Q: What surface does this nanobody cover on its target, a ferritin-like domain-containing protein?

The target sequence is: MFVSTLKQAIHDEYQAYFFYKSLYEQLKEPMWKDFVRHAYEDEKSHYEMFQQLHYMLTGSFVPNPKRPIPCYDAKQCVQKALVDELESIETYKEMLLTIPFEEAYNPLFIALHDEMEHAIRMSTIYNALP

The starting nanobody is: ELQLVESGGGLVQAGGSLTVSCAASGSLLDYVLFGWSRQAPGKERELVAEINQIGSTKYADTVKGRFTISRDNAKNTLYLQMNSLKPEDTAMYYCAATRLDIELNEIIEYWGQGTQVTVSG

Computed backbone of the complex, before any changes:
């Protein structure tokens, strides 16, 4: 069901935001920190867009879930982020192909392509870390 | 802290038109929902119109077809175009903006001080 999947996506974007914020603190190279900052800024934007879509469909905003476990080991966290981004790409692609309203198109198109960009960034960082 | 300042209210004849504006002190892009509400003397404040960043609008039944909400993100301004005005539309009109604060886990509403619209006839 689109609304239940959207609710889960909002939860995932919330958790991804805080996960990337903690990963940001674990990296030292300015370029990698910039990649991760870009990612968590995008996650915040996705969260807001999806909450607006949910409000449009249901009349309410989704309550936030528990915050994620913080990142403590940069390479392991980048790997987890990459796997999660690839999973999100598949989910958002499926949602985009099955949207029930035209207003869902732009938020999902933007999020799908941002998550592809994030996967590229995380793959790059993963290969660069010792 | 966002400040919202309404303007454009005044006296208008029944059947006439009026546009009220709401100037924001900061970027509208940081907010997820914008709205106009009104309060007539002796009545509770009621929602008139809402607009969000993804293009969705919603109107109270009593104004549907006569009022149009819009926003200009470049000018950080919200508008309410009111056509075919009736004496029943007489009220103080307030604009509002809603922010979802992901860091504080809060839904925060900001309100203006209002602008008076009076419809005679």
């Amino acid at each position: 069901m689109f609304v239940s999947t959207l609710k889960q996506a909002i939860h995932d974007e919330y958790q991804a935001y805080f996960f990337y914020k903690s990963l940001y603190e674990q990296l030292k190279e300015p370029m990698w920190k910039d990649f991760v900052r870009h990612a968590y800024e995008d996650e915040k934007s996705h969260y807001e867009m999806f909450q607006q879509l949910h409000y449009m469909l249901t009349g309410s905003f989704v309550p936030n879930p528990k915050r994620p476990i913080p990142c403590y080991d940069a390479k392991q966290c980048v790997q987890k982020a990459l796997v999660d981004e690839l999973e999100s790409i598949e989910t958002y692609k499926e949602m985009l192909l099955t949207i029930p309203f035209e207003e869902a198109y732009n938020p999902l198109f933007i999020a799908l392509h941002d998550e592809m960009e994030h996967a590229i960034r995380m793959s790059t960082i993963y290969n660069a870390l010792p | 802290e966002l400040q919202l300042v309404e303007s454009g209210g005044g006296l208008v004849q029944a059947g006439g038109s009026l546009t009220v504006s709401c100037a924001a002190s900061g970027s509208l892009l940081d907010y997820v929902l914008f709205g106009w509400s009104r309060q007539a003397p002796g009545k509770e404040r009621e929602l008139v119109a809402e607009i969000n960043q993804i293009g969705s609008t919603k109107y109270a039944d009593t104004v549907k077809g006569r009022f149009t909400i819009s926003r200009d993100n470049a000018k950080n301004t919200l508008y309410l175009q009111m056509n075919s005005l009736k004496p029943e539309d007489t009220a103080m009109y307030y604009c509002a903006a809603t922010r979802l604060d992901i860091e504080l886990n809060e839904i925060i509403e900001y309100w203006g001080q209002g602008t008076q619209v009076t419809v005679s006839g």

A: A mostly helical face and an adjoining loop, where aromatic side chains mix with charged and polar ones. Every structure and binding outcome here is a computational prediction, not a measurement. Numbering is sequential along each chain, not by an antibody scheme.

Q: The binder's Glu103, in CDR3, forms a salt bridge with target Lys21 and hydrogen bonds with Tyr17 and, through backbone, Arg67. Does glycine in its place help or hurt?

A: It hurts predicted binding. Only the Arg67 bond survives. Elsewhere, binder Ile54 loses its contacts and Thr98 gains target Phe61. Losing the charge pair probably contributes, as may glycine's flexibility.

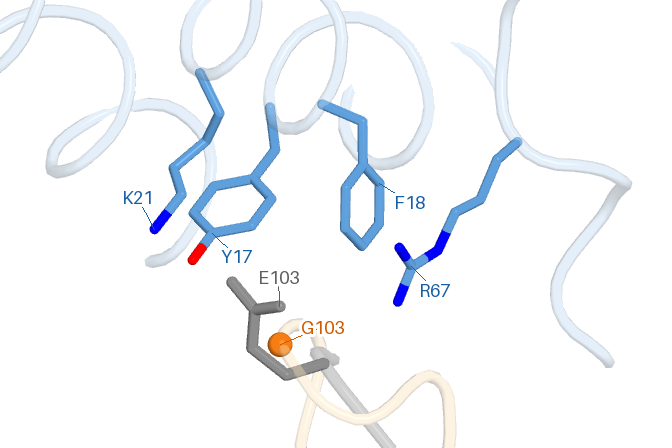
Glycine in place of Glu103, with the old side chain gray, the new residue orange, and target Tyr17, Phe18, Lys21 and Arg67 blue. Throughout, dashed lines are the polar contacts of just the one model drawn; some don't hold up in repeat predictions, and the text doesn't count them.

Q: Asn105, also in CDR3, touches and hydrogen bonds to target Asn64. Could aspartate in its place give a tighter hold?

A: Yes, a far tighter predicted hold, making this the best design so far. Aspartate keeps the Asn64 bond, touches and hydrogen bonds to target Tyr14, and forms a salt bridge with Arg67. Adding negative charge at nearly the same size likely suits that arginine.

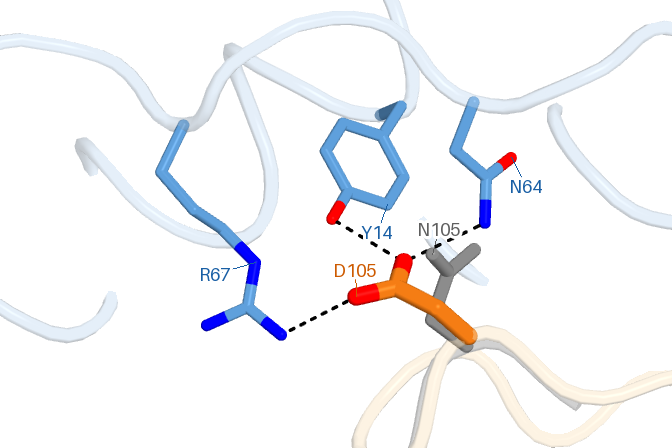
Aspartate in place of Asn105, with target Tyr14, Asn64 and Arg67.

Q: Is a mutant with aspartate in place of Glu103 and tyrosine in place of Asp105 a poorer binder? The old residues pair with target Lys21 and Arg67.

A: Yes, it is predicted to be far poorer. No reliable binding arrangement emerges. Both salt bridges may suffer, but neither change can be blamed alone.

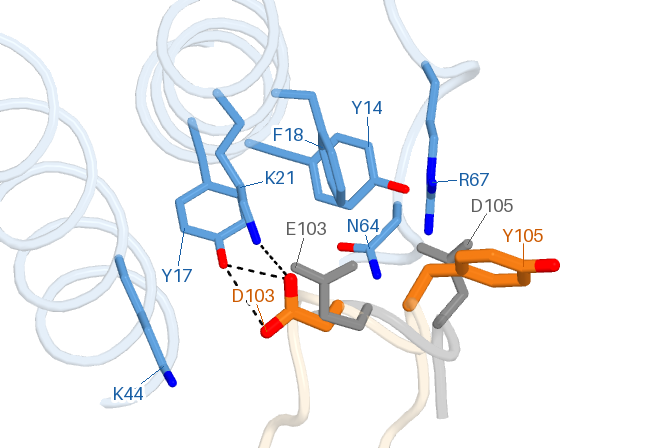
Aspartate in place of Glu103 and tyrosine in place of Asp105, with target Tyr14, Tyr17, Lys21 and Arg67.

Q: Ile54, in CDR2, rests against target Gln52 and Leu53, with a backbone hydrogen bond to Gln52. How's binding affected by serine in its place?

A: Very negatively, in the prediction. Serine makes no lasting contact, and binder Asp105 loses its Tyr14 packing and Arg67 salt bridge. Isoleucine's nonpolar bulk may help seat the whole nanobody.

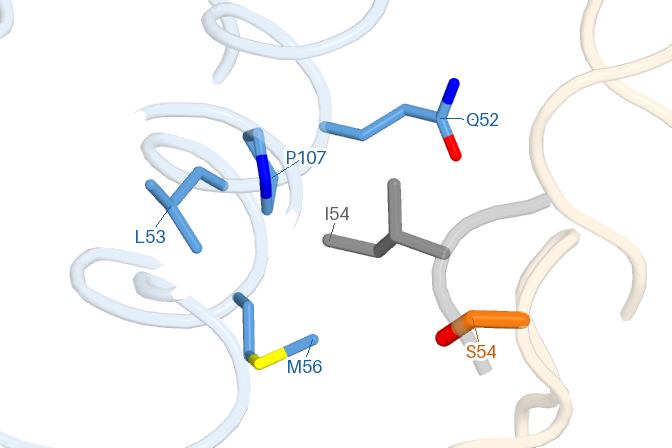
Serine in place of Ile54, with target Gln52, Leu53 and Met56.

Q: Ile102, in CDR3, nestles among target Tyr14, Tyr17, Phe18, Lys44 and Tyr47. Does glutamate in its place help or hurt?

A: It hurts predicted binding badly. The binder cannot be placed with confidence. Burying a charge in this largely aromatic pocket is probably costly, even with a lysine nearby.

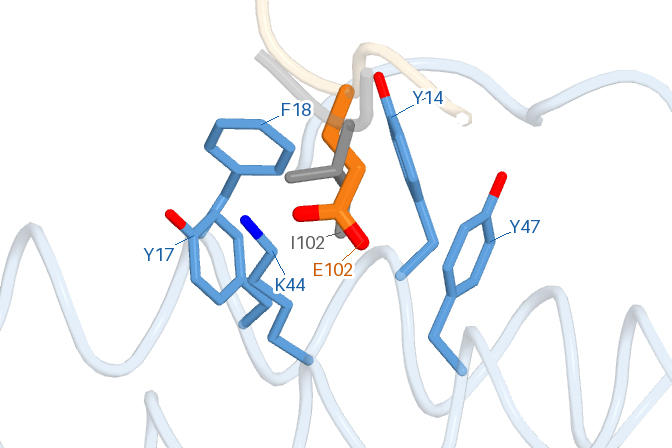
Glutamate in place of Ile102, with target Tyr14, Tyr17, Phe18, Lys44 and Tyr47.

Q: Glu50, in CDR2, touches and hydrogen bonds to target Tyr55. Could tyrosine in its place tighten the hold?

A: No, the modelled hold stays similar, so Glu50 remains. Tyrosine touches Tyr55 without the hydrogen bond, while binder Lys58 gains one to the backbone of target Met56. The loss and gain may cancel.

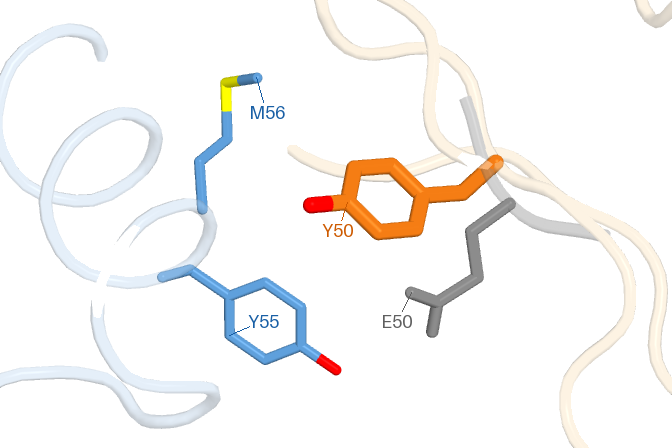
Tyrosine in place of Glu50, with target Tyr55 and Met56.

Q: In CDR3, Ile102 fills the aromatic pocket and Ile107 leans on target Phe61. Is a mutant with tryptophan in place of Ile102 and methionine in place of Ile107 a poorer binder?

A: Yes, far poorer by prediction, with no dependable placement to show contacts. Tryptophan may overfill the pocket, though its effect cannot be separated from methionine's.

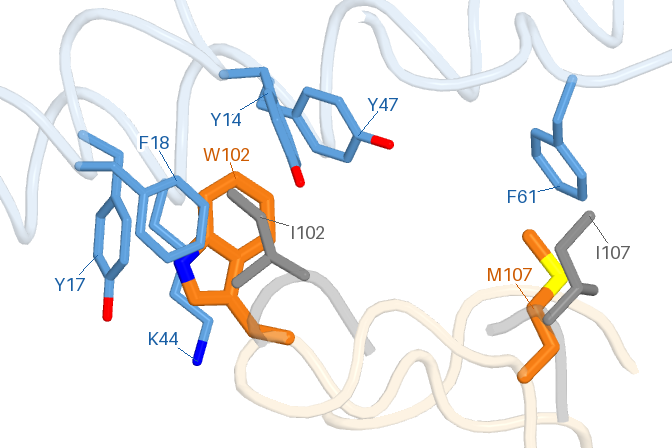
Tryptophan in place of Ile102 and methionine in place of Ile107, with target Tyr14, Tyr17, Phe18, Tyr47 and Phe61.

Q: How's binding affected by valine in place of the pocket-filling Ile102, plus tryptophan in place of Glu103, the partner of target Lys21?

A: Very negatively, as computed. Valine keeps the aromatic contacts but misses target Lys44. Tryptophan retains the hydrogen bonds and lies against Tyr17, Phe18 and Lys21, without a salt bridge. An underfilled pocket, the lost charge or both could be responsible.

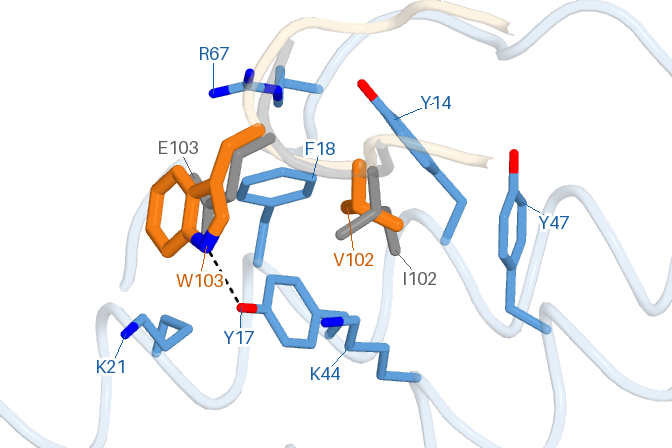
Valine in place of Ile102 and tryptophan in place of Glu103, with target Tyr17, Phe18, Lys21 and Lys44.

Q: Does that same valine help or hurt alongside serine in place of Asp105, which engages target Tyr14, Asn64 and Arg67?

A: The pair greatly hurts expected binding. Where the binder sits is uncertain, so contacts offer no explanation. Both side chains shrink and a charge disappears, any of which might matter.

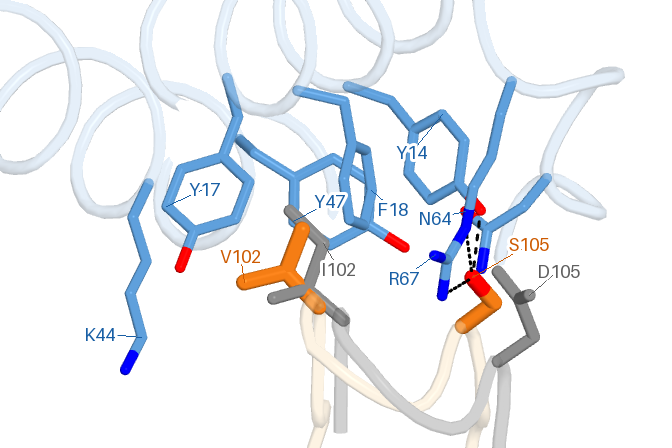
Valine in place of Ile102 and serine in place of Asp105, with target Tyr14, Phe18, Asn64 and Arg67.

Q: The binder's Asn52, in CDR2, only grazes target Gln52 and Met56. Could serine in its place give a tighter hold?

A: Yes, a tighter predicted hold, and serine joins Asp105 in the best design so far. It settles against target Gln52, perhaps fitting more easily than asparagine's amide.

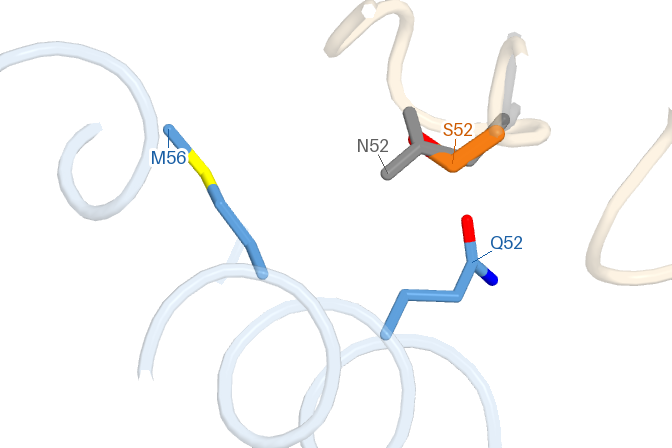
Serine in place of Asn52, with target Gln52 and Met56.

Q: Take leucine in place of that Ser52, beside target Gln52, and methionine in place of Ile102, in the aromatic pocket. Is this mutant a poorer binder than the best design so far?

A: No, it is predicted to bind better, and both changes carry forward. Leucine reaches target Tyr55 and Met56 as well as Gln52. Methionine keeps the pocket contacts and adds a backbone hydrogen bond to Arg67, while binder Glu103 shifts its packing from Tyr17 to Phe18. Broader nonpolar contact and methionine's flexibility may both help, but neither earns separate credit.

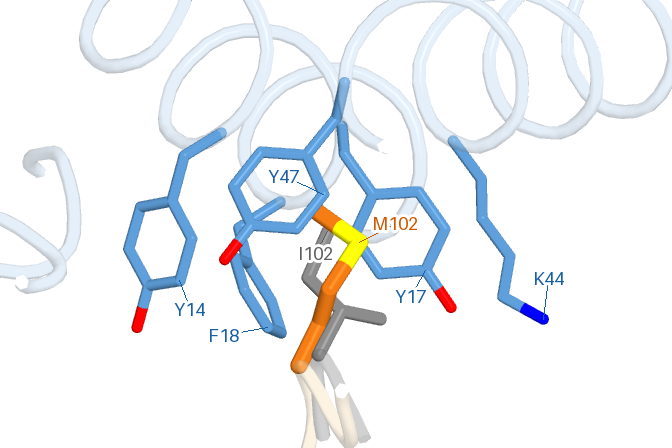
Methionine in place of Ile102, with target Tyr14, Tyr17, Phe18, Lys44 and Tyr47.

Q: Leu33, in CDR1, touches target Tyr55 and Phe61. How's binding affected by arginine in its place?

A: It isn't, really, in the prediction, so leucine stays. Arginine keeps Tyr55 and loses Phe61, perhaps tolerably because other binder residues cover that ring.

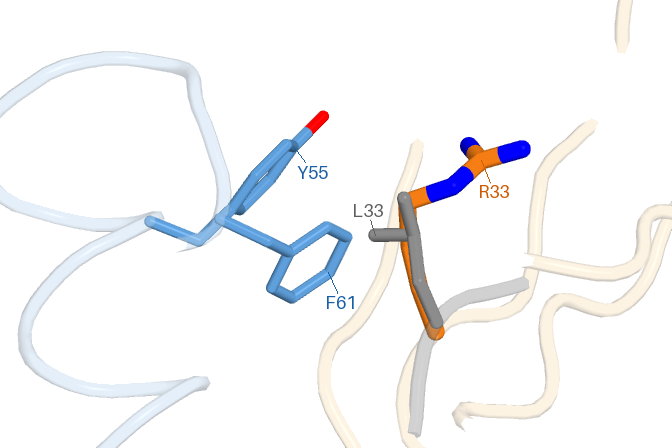
Arginine in place of Leu33, with target Tyr55.

Q: Its neighbor Val32 sits against target Glu48, Gln52 and Phe61. Does isoleucine in its place help or hurt?

A: Neither, as modelled, so valine stays. Isoleucine meets the same residues, and its extra carbon apparently adds little.

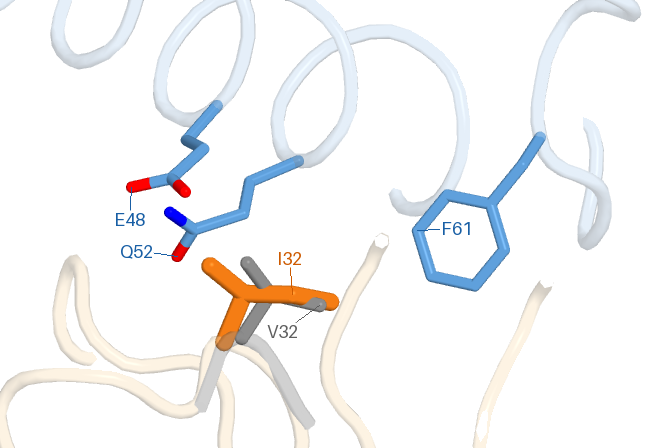
Isoleucine in place of Val32, with target Glu48, Gln52 and Phe61.

Q: Could leucine in place of Asp105, which bonds with target Tyr14, Asn64 and Arg67, tighten the hold?

A: No, the expected hold is looser. Leucine merely touches Asn64. Binder Met102 switches its backbone bond from Arg67 to Tyr14, and Glu103 gains a salt bridge with Arg67 but loses its Tyr17 bond. That rearrangement seemingly cannot replace aspartate's polar network.

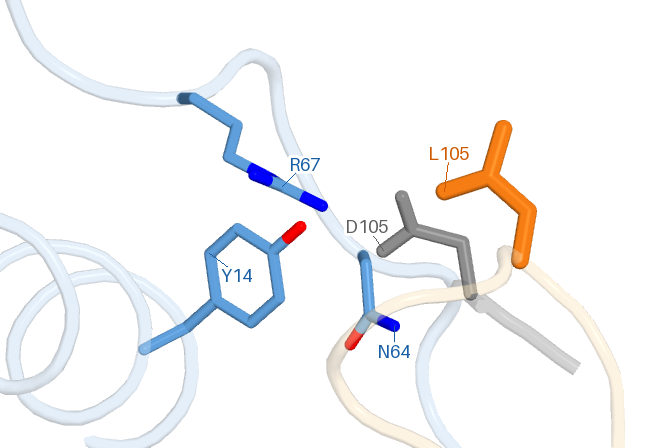
Leucine in place of Asp105, with target Tyr14, Asn64 and Arg67.

Q: Is a mutant with glutamine in place of that same Asp105, the partner of target Arg67, a poorer binder?

A: Yes, a poorer one by prediction. Glutamine keeps only the hydrogen bond to target Tyr14, and binder Met102 loses its Arg67 bond. Polarity without aspartate's charge appears insufficient.

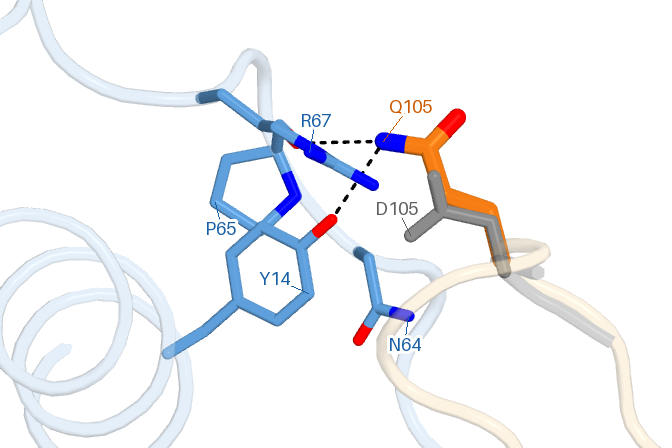
Glutamine in place of Asp105, with target Tyr14, Asn64, Pro65 and Arg67.

Q: Which design is best overall?

A: The one with leucine in place of Asn52, methionine in place of Ile102 and aspartate in place of Asn105. It is predicted to bind far better than the start, with a confidently modelled interface.

Its sequence is: ELQLVESGGGLVQAGGSLTVSCAASGSLLDYVLFGWSRQAPGKERELVAEILQIGSTKYADTVKGRFTISRDNAKNTLYLQMNSLKPEDTAMYYCAATRLDMELDEIIEYWGQGTQVTVSG

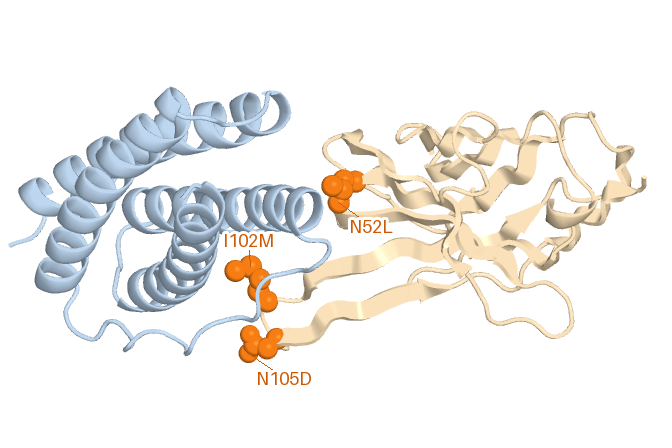
The whole final complex, with the target pale blue, the binder pale orange and the side chains that differ from the start as orange spheres.

Q: What does this target want from a binder?

A: In CDR3, the predictions favor methionine or isoleucine at 102 for the aromatic pocket, glutamate at 103 for target Lys21, and aspartate at 105 for Tyr14, Asn64 and Arg67. In CDR2, they favor isoleucine at 54 against target Gln52. At binder position 52, serine improves on asparagine, and leucine together with Met102 does better still. Positions 32, 33 and 50 tolerate the changes tried, without gain.

They argue against removing the charge at 103 or 105, putting serine at 54, or placing glutamate in the pocket. Valine and tryptophan at 102 also look risky, though each appears only alongside another change.